# Fitting a nanobody to a charged helical surface of ATP synthase subunit F

A helical surface that mixes charged side chains with small nonpolar patches poses a chemical problem: a binder must cover the patches while compensating any charges it takes out of water. The site considered here, on subunit F of an archaeal A-type ATP synthase, was such a surface.

Target sequence: MELAVIGKSEFVTGFRLAGISKVYETPDIPATESAVRSVLEDKSVGILVMHNDDIGNLPEVLRKNLNESVQPTVVALGGSGSGSTSLREKIKQAVGVDLWK

Starting nanobody: EVKLVESGGGLVQPGGSLRLSCAASGFISSIKHMGWYRQTPGKQRDLVADILRSGYTLYGDSVKGRFTISRDNTKNTVYLQMNSLKPEDTAVYYCAAYTGSPTVERYWGQGTQVTVSS

Folding the sequences together gives this model.
Amino acid sequence: MELAVIGKSEFVTGFRLAGISKVYETPDIPATESAVRSVLEDKSVGILVMHNDDIGNLPEVLRKNLNESVQPTVVALGGSGSGSTSLREKIKQAVGVDLWK
Amino acid sequence: EVKLVESGGGLVQPGGSLRLSCAASGFISSIKHMGWYRQTPGKQRDLVADILRSGYTLYGDSVKGRFTISRDNTKNTVYLQMNSLKPEDTAVYYCAAYTGSPTVERYWGQGTQVTVSS
């Protein structure tokens, strides 16, 4: 099971530098919607990380599917501007595993 | 460079059925995903049903169990079978297609009116 990240450049850069291979850099709403569809049908993705704002901009059908999804498990982040350490802890709390070991 | 043409809309009584069609032409090999949206006046277009490249389907809660999206790859056509129609389903229905190279683009059809009325 792999981790995927969807988001704008500033959101995804840290994940890309950490070696995450399934990074979807999405500059606008249509790109975000397309990336979500691609991840939902990718059986190799176990965890999807997205910013809360991007999830909120999705059509209801996609937003509901992300909120209810077990595979991938969706980790919604953002809103406080926390550092990378806080992000690591939020993901660890959500999925029970430290992905940055 | 992708063209979408919807058909199959019309006037129907509550409890009735309609089948919408969306035929794609042009650079159809670039299409990644297709879906049906609907719009009532003064509101944004809402995603109603979606069919992914793999064939996986998604539906809005208000239409789940009543609407079925399907695809005929030999005709490059996506269908929306609408059963047990309600007045709340009255809207203009739009087909959308998403392409992904080099950038994601979204294409819309012209829309087809569905009216559910006694």

All structures and binding outcomes described here were computed by a predictive model, and none was measured at the bench. Numbering is sequential along each chain, without an antibody scheme.

Initially, the binder's Asp50, Asp61 and Arg106 formed salt bridges with the target's Arg37, Lys64 and Glu33, respectively. Its three variable loops (CDR1 to CDR3) and its framework all contributed contacts.

## Candidate 1: aspartate 50 to tryptophan, leucine 52 to asparagine

In the binder's CDR2, Asp50 paired with target Arg37, while Leu52 lay against target Arg37 and Glu41. The calculation strongly disfavored replacing them and gave no reliable pose. Losing either the charge pair or the nonpolar cover could have been responsible.

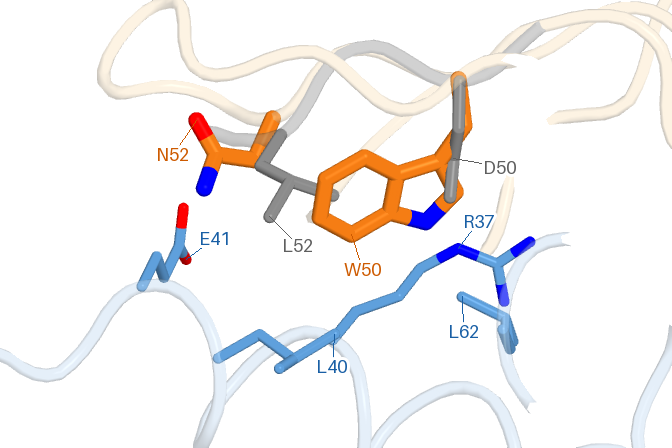
Aspartate 50 to tryptophan and leucine 52 to asparagine, overlaid on the earlier pose, with old side chains gray, new ones orange and target residues, including Arg37 and Glu41, blue. Dashes in these pictures mark polar contacts in a single prediction; the text counts only contacts that most of the models share.

## Candidate 2: leucine 52 to glycine, arginine 106 to asparagine

Binder Leu52 changed again, now with CDR3's Arg106, which touched target Pro30 and paired with Glu33. The predicted loss was large, and the binder's placement became uncertain. Both mutations shortened contacting side chains, so neither could be singled out.

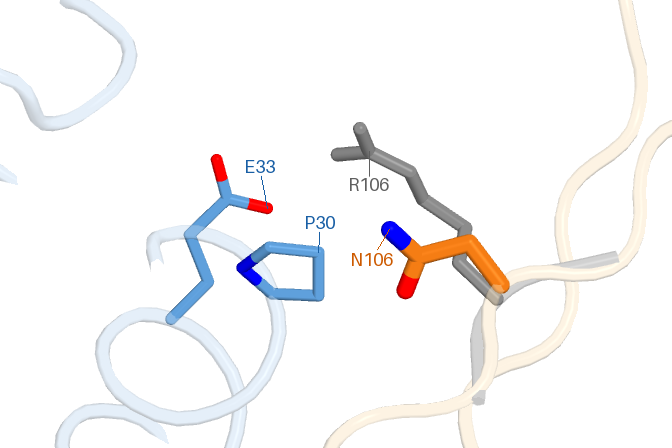
Arginine 106 to asparagine, overlaid near target Pro30 and Glu33.

## Candidate 3: leucine 58 to phenylalanine, arginine 106 to isoleucine

CDR2's Leu58 rested on target Asn65, and binder Arg106 offset target Glu33. This pair of mutations was heavily disfavored, leaving no dependable structure. Isoleucine cannot form a salt bridge, though phenylalanine's bulk may also have mattered.

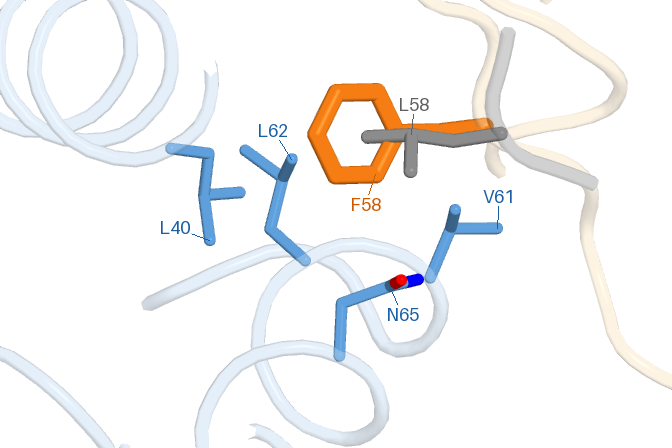
Leucine 58 to phenylalanine, overlaid near target Leu40, Leu62 and Asn65.

## Candidate 4: arginine 53 to tyrosine, leucine 58 to valine

In CDR2, Arg53 hydrogen-bonded through its backbone to target Glu41, and Leu58 met target Asn65. A large predicted loss followed, without a trustworthy pose. Valine may have been too short, but its effect was not isolated.

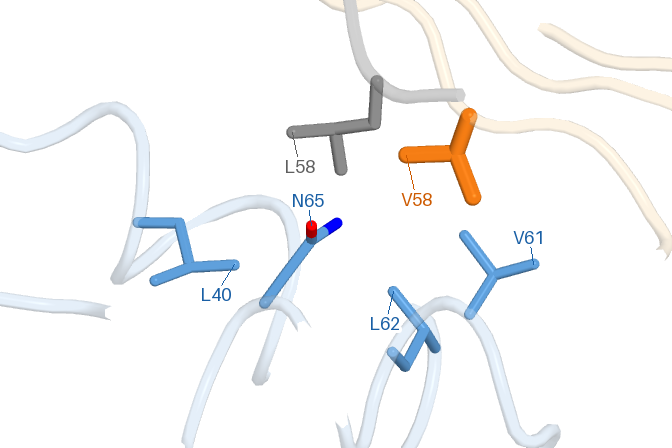
Leucine 58 to valine, beside target Leu40, Leu62 and Asn65.

## Candidate 5: leucine 52 to aspartate, tyrosine 59 to alanine

Binder Leu52 covered target Arg37 and Glu41, whereas CDR2's Tyr59 only grazed target Val61. The calculation strongly disfavored the combination and could not place it reliably. Aspartate might have repelled Glu41, or alanine might have unsettled the loop.

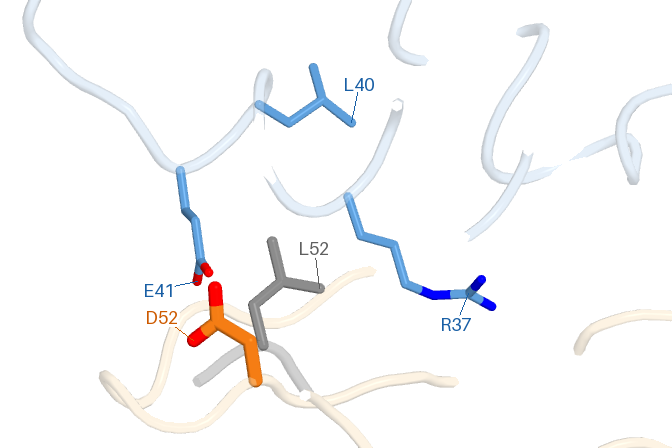
Leucine 52 to aspartate, overlaid near target Arg37 and Glu41.

## Candidate 6: valine 104 to proline

Val104 in CDR3 sat against target Pro30, Ala31 and Ser34. The mutation brought a predicted loss, so the starting sequence remained the best design so far. Proline found no consistent contact, binder Tyr98 lost its hydrogen bond to target Glu33, and binder Arg106 approached the like-charged target Arg37. Proline's constrained backbone may have reshaped the loop.

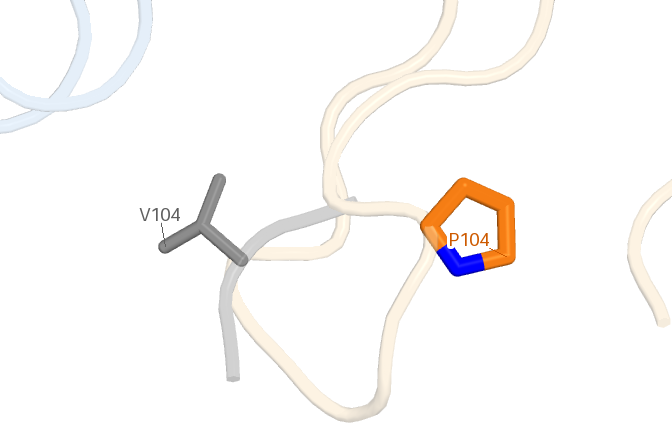
Valine 104 to proline, with the old binder overlaid on the new pose.

## Candidate 7: leucine 58 to methionine, tyrosine 98 to leucine

Binder Leu58 touched target Asn65, while CDR3's Tyr98 lay against target Pro30 and Arg37 and hydrogen-bonded to Glu33. The result was a predicted gain, and both mutations were carried forward.

Met58 reached target Leu62 as well as Asn65, and Leu98 fitted against target Pro30, Glu33 and Ser34. Binder Tyr56 gained a hydrogen bond to target Asn65, while binder Tyr37 lost one to target Arg37. Better packing plausibly outweighed the lost hydrogen bonds, although neither mutation could be credited alone.

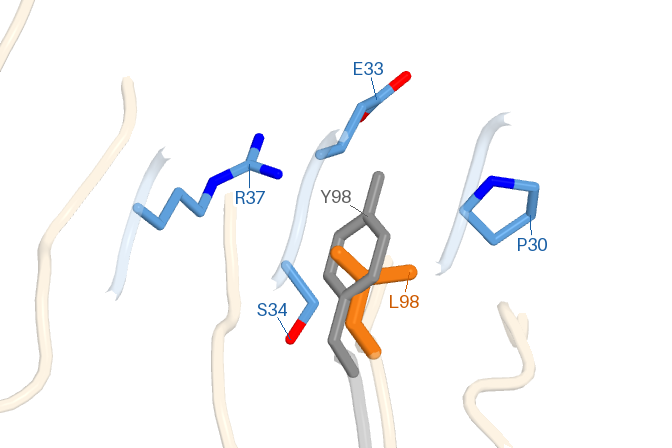
Tyrosine 98 to leucine, among target Pro30, Glu33, Ser34 and Arg37.

## Candidate 8: leucine 52 to tryptophan

Binder Leu52, against target Arg37 and Glu41, was now changed alone. Relative to the best design so far, tryptophan was strongly disfavored. It additionally reached target Leu40, but binder His33 lost its hydrogen bonds to target Ser34, and binder Asp50 its packing against Arg37. The large ring probably displaced its neighbors.

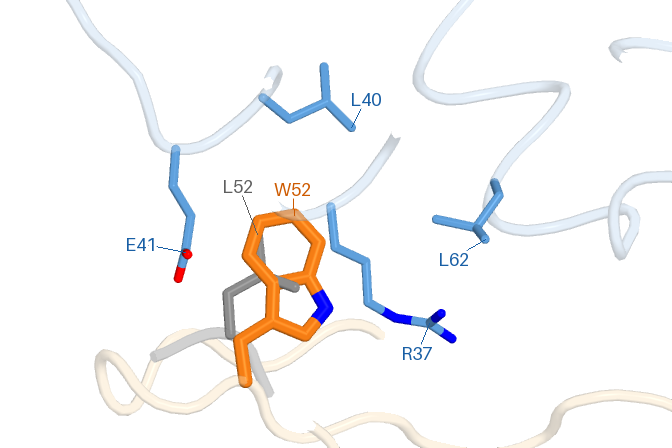
Leucine 52 to tryptophan, near target Arg37, Leu40 and Glu41.

## Candidate 9: serine 54 to tyrosine

CDR2's Ser54 hydrogen-bonded to target Glu41 through both backbone and side chain. The prediction was essentially unchanged, and serine stayed. Tyrosine gave up the side-chain bond, but new bonds to Glu41 from the backbone of binder Gly55 and Tyr56 may have compensated.

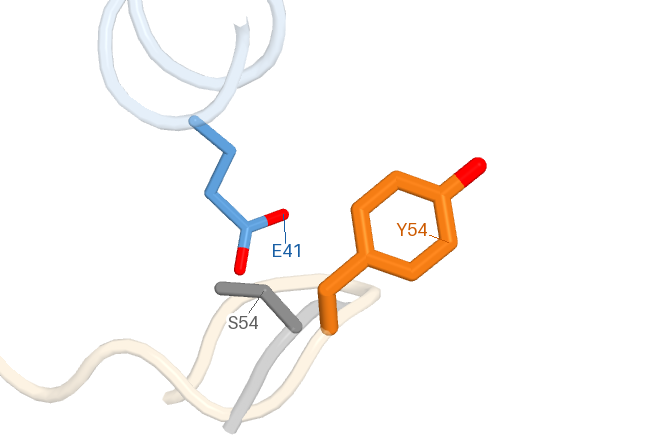
Serine 54 to tyrosine, beside target Glu41.

## Candidate 10: arginine 53 to glycine

Binder Arg53 held target Glu41 through its backbone. The calculation was indifferent to this mutation, which was not kept. Glycine made the same hydrogen bond, suggesting that arginine's side chain contributed little.

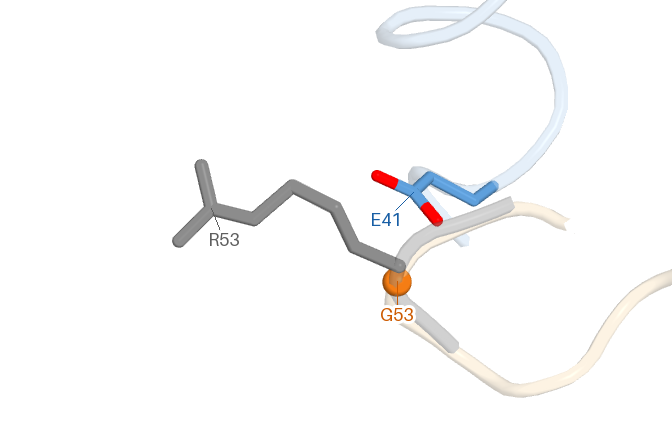
Arginine 53 to glycine, beside target Glu41.

## Candidate 11: lysine 32 to tyrosine

Lys32 in CDR1 only brushed target Ser34. Its replacement produced a large predicted loss, and no reliable complex emerged. The slight original contact did not explain this result.

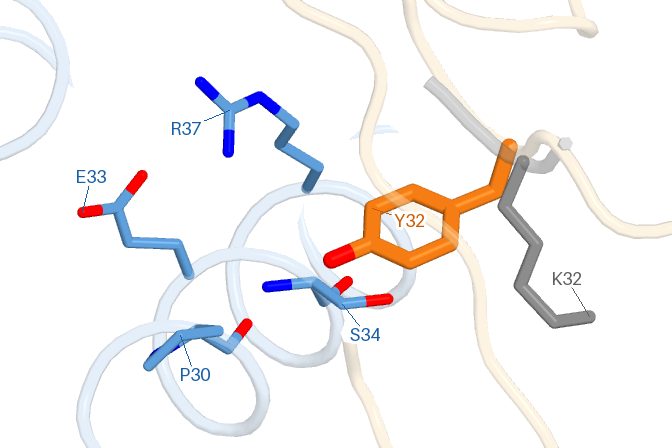
Lysine 32 to tyrosine, overlaid near target Pro30, Glu33 and Ser34.

## Candidate 12: tyrosine 56 to arginine

CDR2's Tyr56 hydrogen-bonded to target Asn65. Arginine was favored by the calculation and joined the best design so far. It kept that bond and added one to the backbone of target Leu40, while binder Tyr37 gained one to target Glu33. Arginine's reach and multiple donor groups probably let it link both helices.

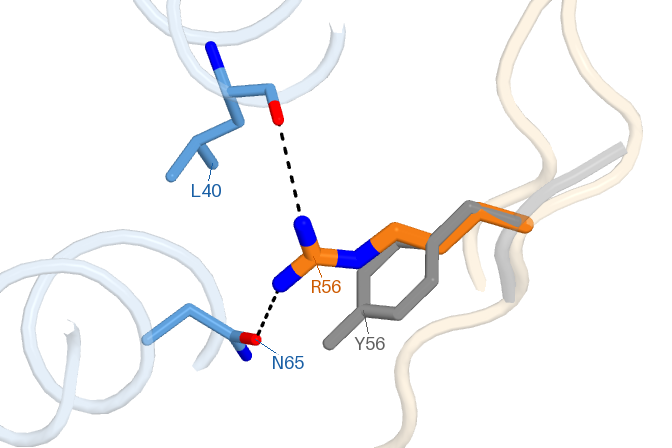
Tyrosine 56 to arginine, with target Leu40 and Asn65.

## Candidate 13: tyrosine 59 to tryptophan

Binder Tyr59 made only glancing contact with target Val61. The calculation disfavored tryptophan. The new ring touched Val61 just as lightly, so the contacts offered no explanation.

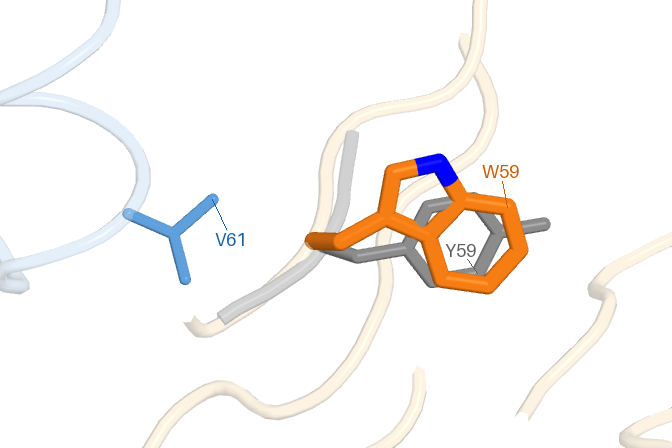
Tyrosine 59 to tryptophan, near target Val61.

## Candidate 14: leucine 98 to asparagine

Binder Leu98 nestled against target Pro30, Glu33 and Ser34. Here the predicted loss was large. Asparagine merely skimmed target Arg37, binder His33 and Tyr37 lost hydrogen bonds, and binder Arg106 drew near Arg37's positive charge. Since asparagine is roughly leucine's shape but polar, this position appeared to need nonpolar surface.

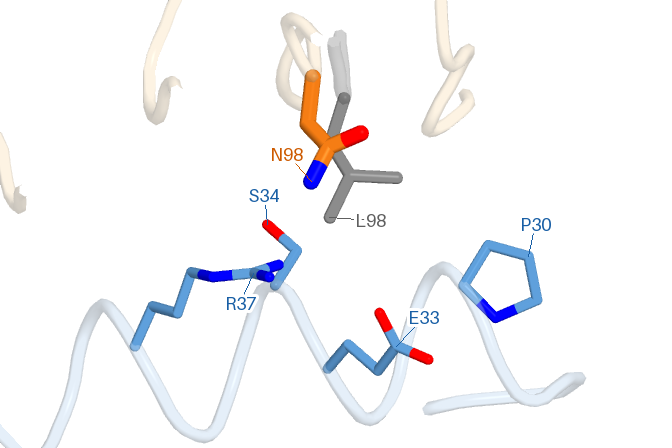
Leucine 98 to asparagine, among target Pro30, Glu33, Ser34 and Arg37.

## Candidate 15: histidine 33 to phenylalanine

CDR1's His33 lay against target Ser34 and Arg37, hydrogen-bonding to the serine's backbone and side chain. Phenylalanine gave a predicted gain and was kept. It gave up those bonds but extended its packing to target Ser38, which also gained a hydrogen bond from binder Lys32. A ring that is easier to take out of water may have suited this spot.

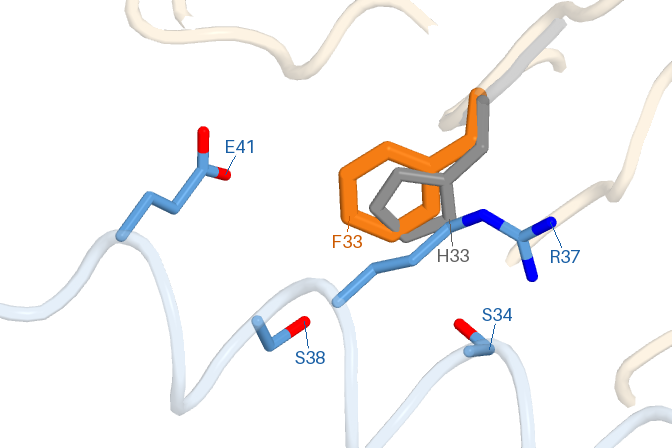
Histidine 33 to phenylalanine, beside target Ser34, Arg37 and Ser38.

## Candidate 16: valine 104 to tyrosine

Binder Val104 still contacted target Pro30, Ala31 and Ser34. Tyrosine was disfavored by the calculation. It retained Ala31 and Ser34 but, like proline earlier, lost Pro30, suggesting that compact valine fitted this end of the helix better.

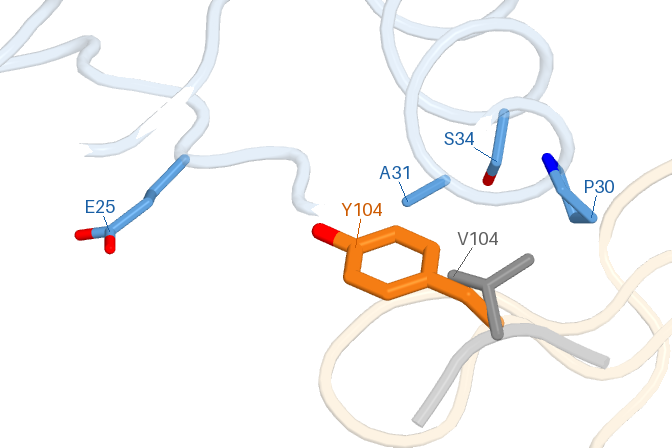
Valine 104 to tyrosine, near target Pro30, Ala31 and Ser34.

## Candidate 17: phenylalanine 33 to tyrosine, leucine 52 to tyrosine

Binder Phe33 covered target Ser34, Arg37 and Ser38, and binder Leu52 met target Arg37 and Glu41. Together the mutations caused a large predicted loss. Tyr33 hydrogen-bonded to target Ser38 and Tyr52 reached target Leu40, but binder Asp50, Ser54 and Met58 lost packing against target Arg37, Glu41 and Leu40, respectively. The resemblance to candidate 8 suggested crowding at position 52, though Tyr33 was never tested alone.

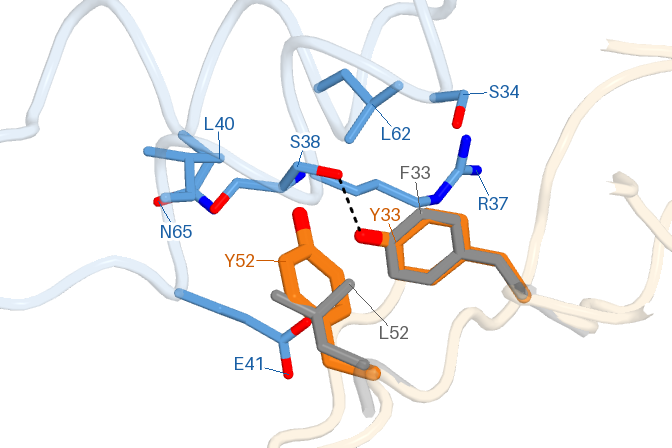
Phenylalanine 33 to tyrosine and leucine 52 to tyrosine, near target Arg37, Ser38, Leu40 and Glu41.

## The final design

Candidate 15 was the overall best, with a confidently modelled interface and a large predicted gain over the start. It combined histidine 33 to phenylalanine, tyrosine 56 to arginine, leucine 58 to methionine and tyrosine 98 to leucine.

Final sequence: EVKLVESGGGLVQPGGSLRLSCAASGFISSIKFMGWYRQTPGKQRDLVADILRSGRTMYGDSVKGRFTISRDNTKNTVYLQMNSLKPEDTAVYYCAALTGSPTVERYWGQGTQVTVSS

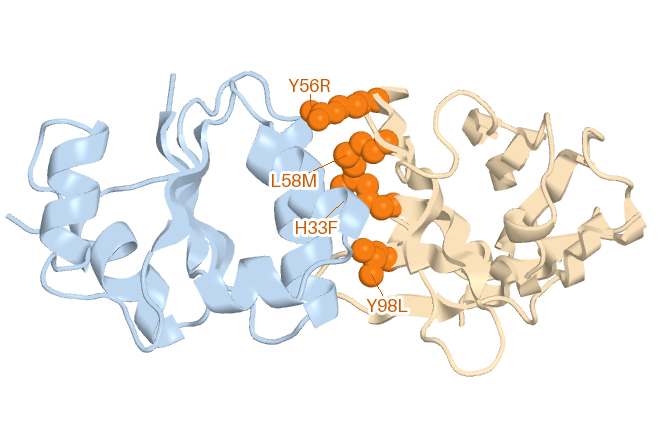
The final complex, with the target pale blue, the binder pale orange and the mutated side chains as orange spheres.

## What this target wants from a binder

The predictions favored closely fitting nonpolar side chains along the target helix from Pro30 to Glu41: phenylalanine at binder position 33, leucine at 52 and 98, and valine at 104. Between target Leu40 and Asn65, they favored long, flexible ones, with binder Arg56 supplying hydrogen bonds and Met58, introduced together with Leu98, supplying packing.

The favored design also kept binder Asp50, Asp61 and Arg106 opposite target Arg37, Lys64 and Glu33, and binder Leu47 against target Pro59 and Val61, although none was tested alone. Binder positions 53 and 54 held target Glu41 largely through their backbones and tolerated glycine and tyrosine, respectively.

The calculations argued against large rings at binder position 52, a small polar residue at 98, proline or tyrosine at 104, tyrosine at 32 and tryptophan at 59. An added contact was no guarantee of a predicted gain, especially when the packing around target Arg37 was disturbed to make room for it.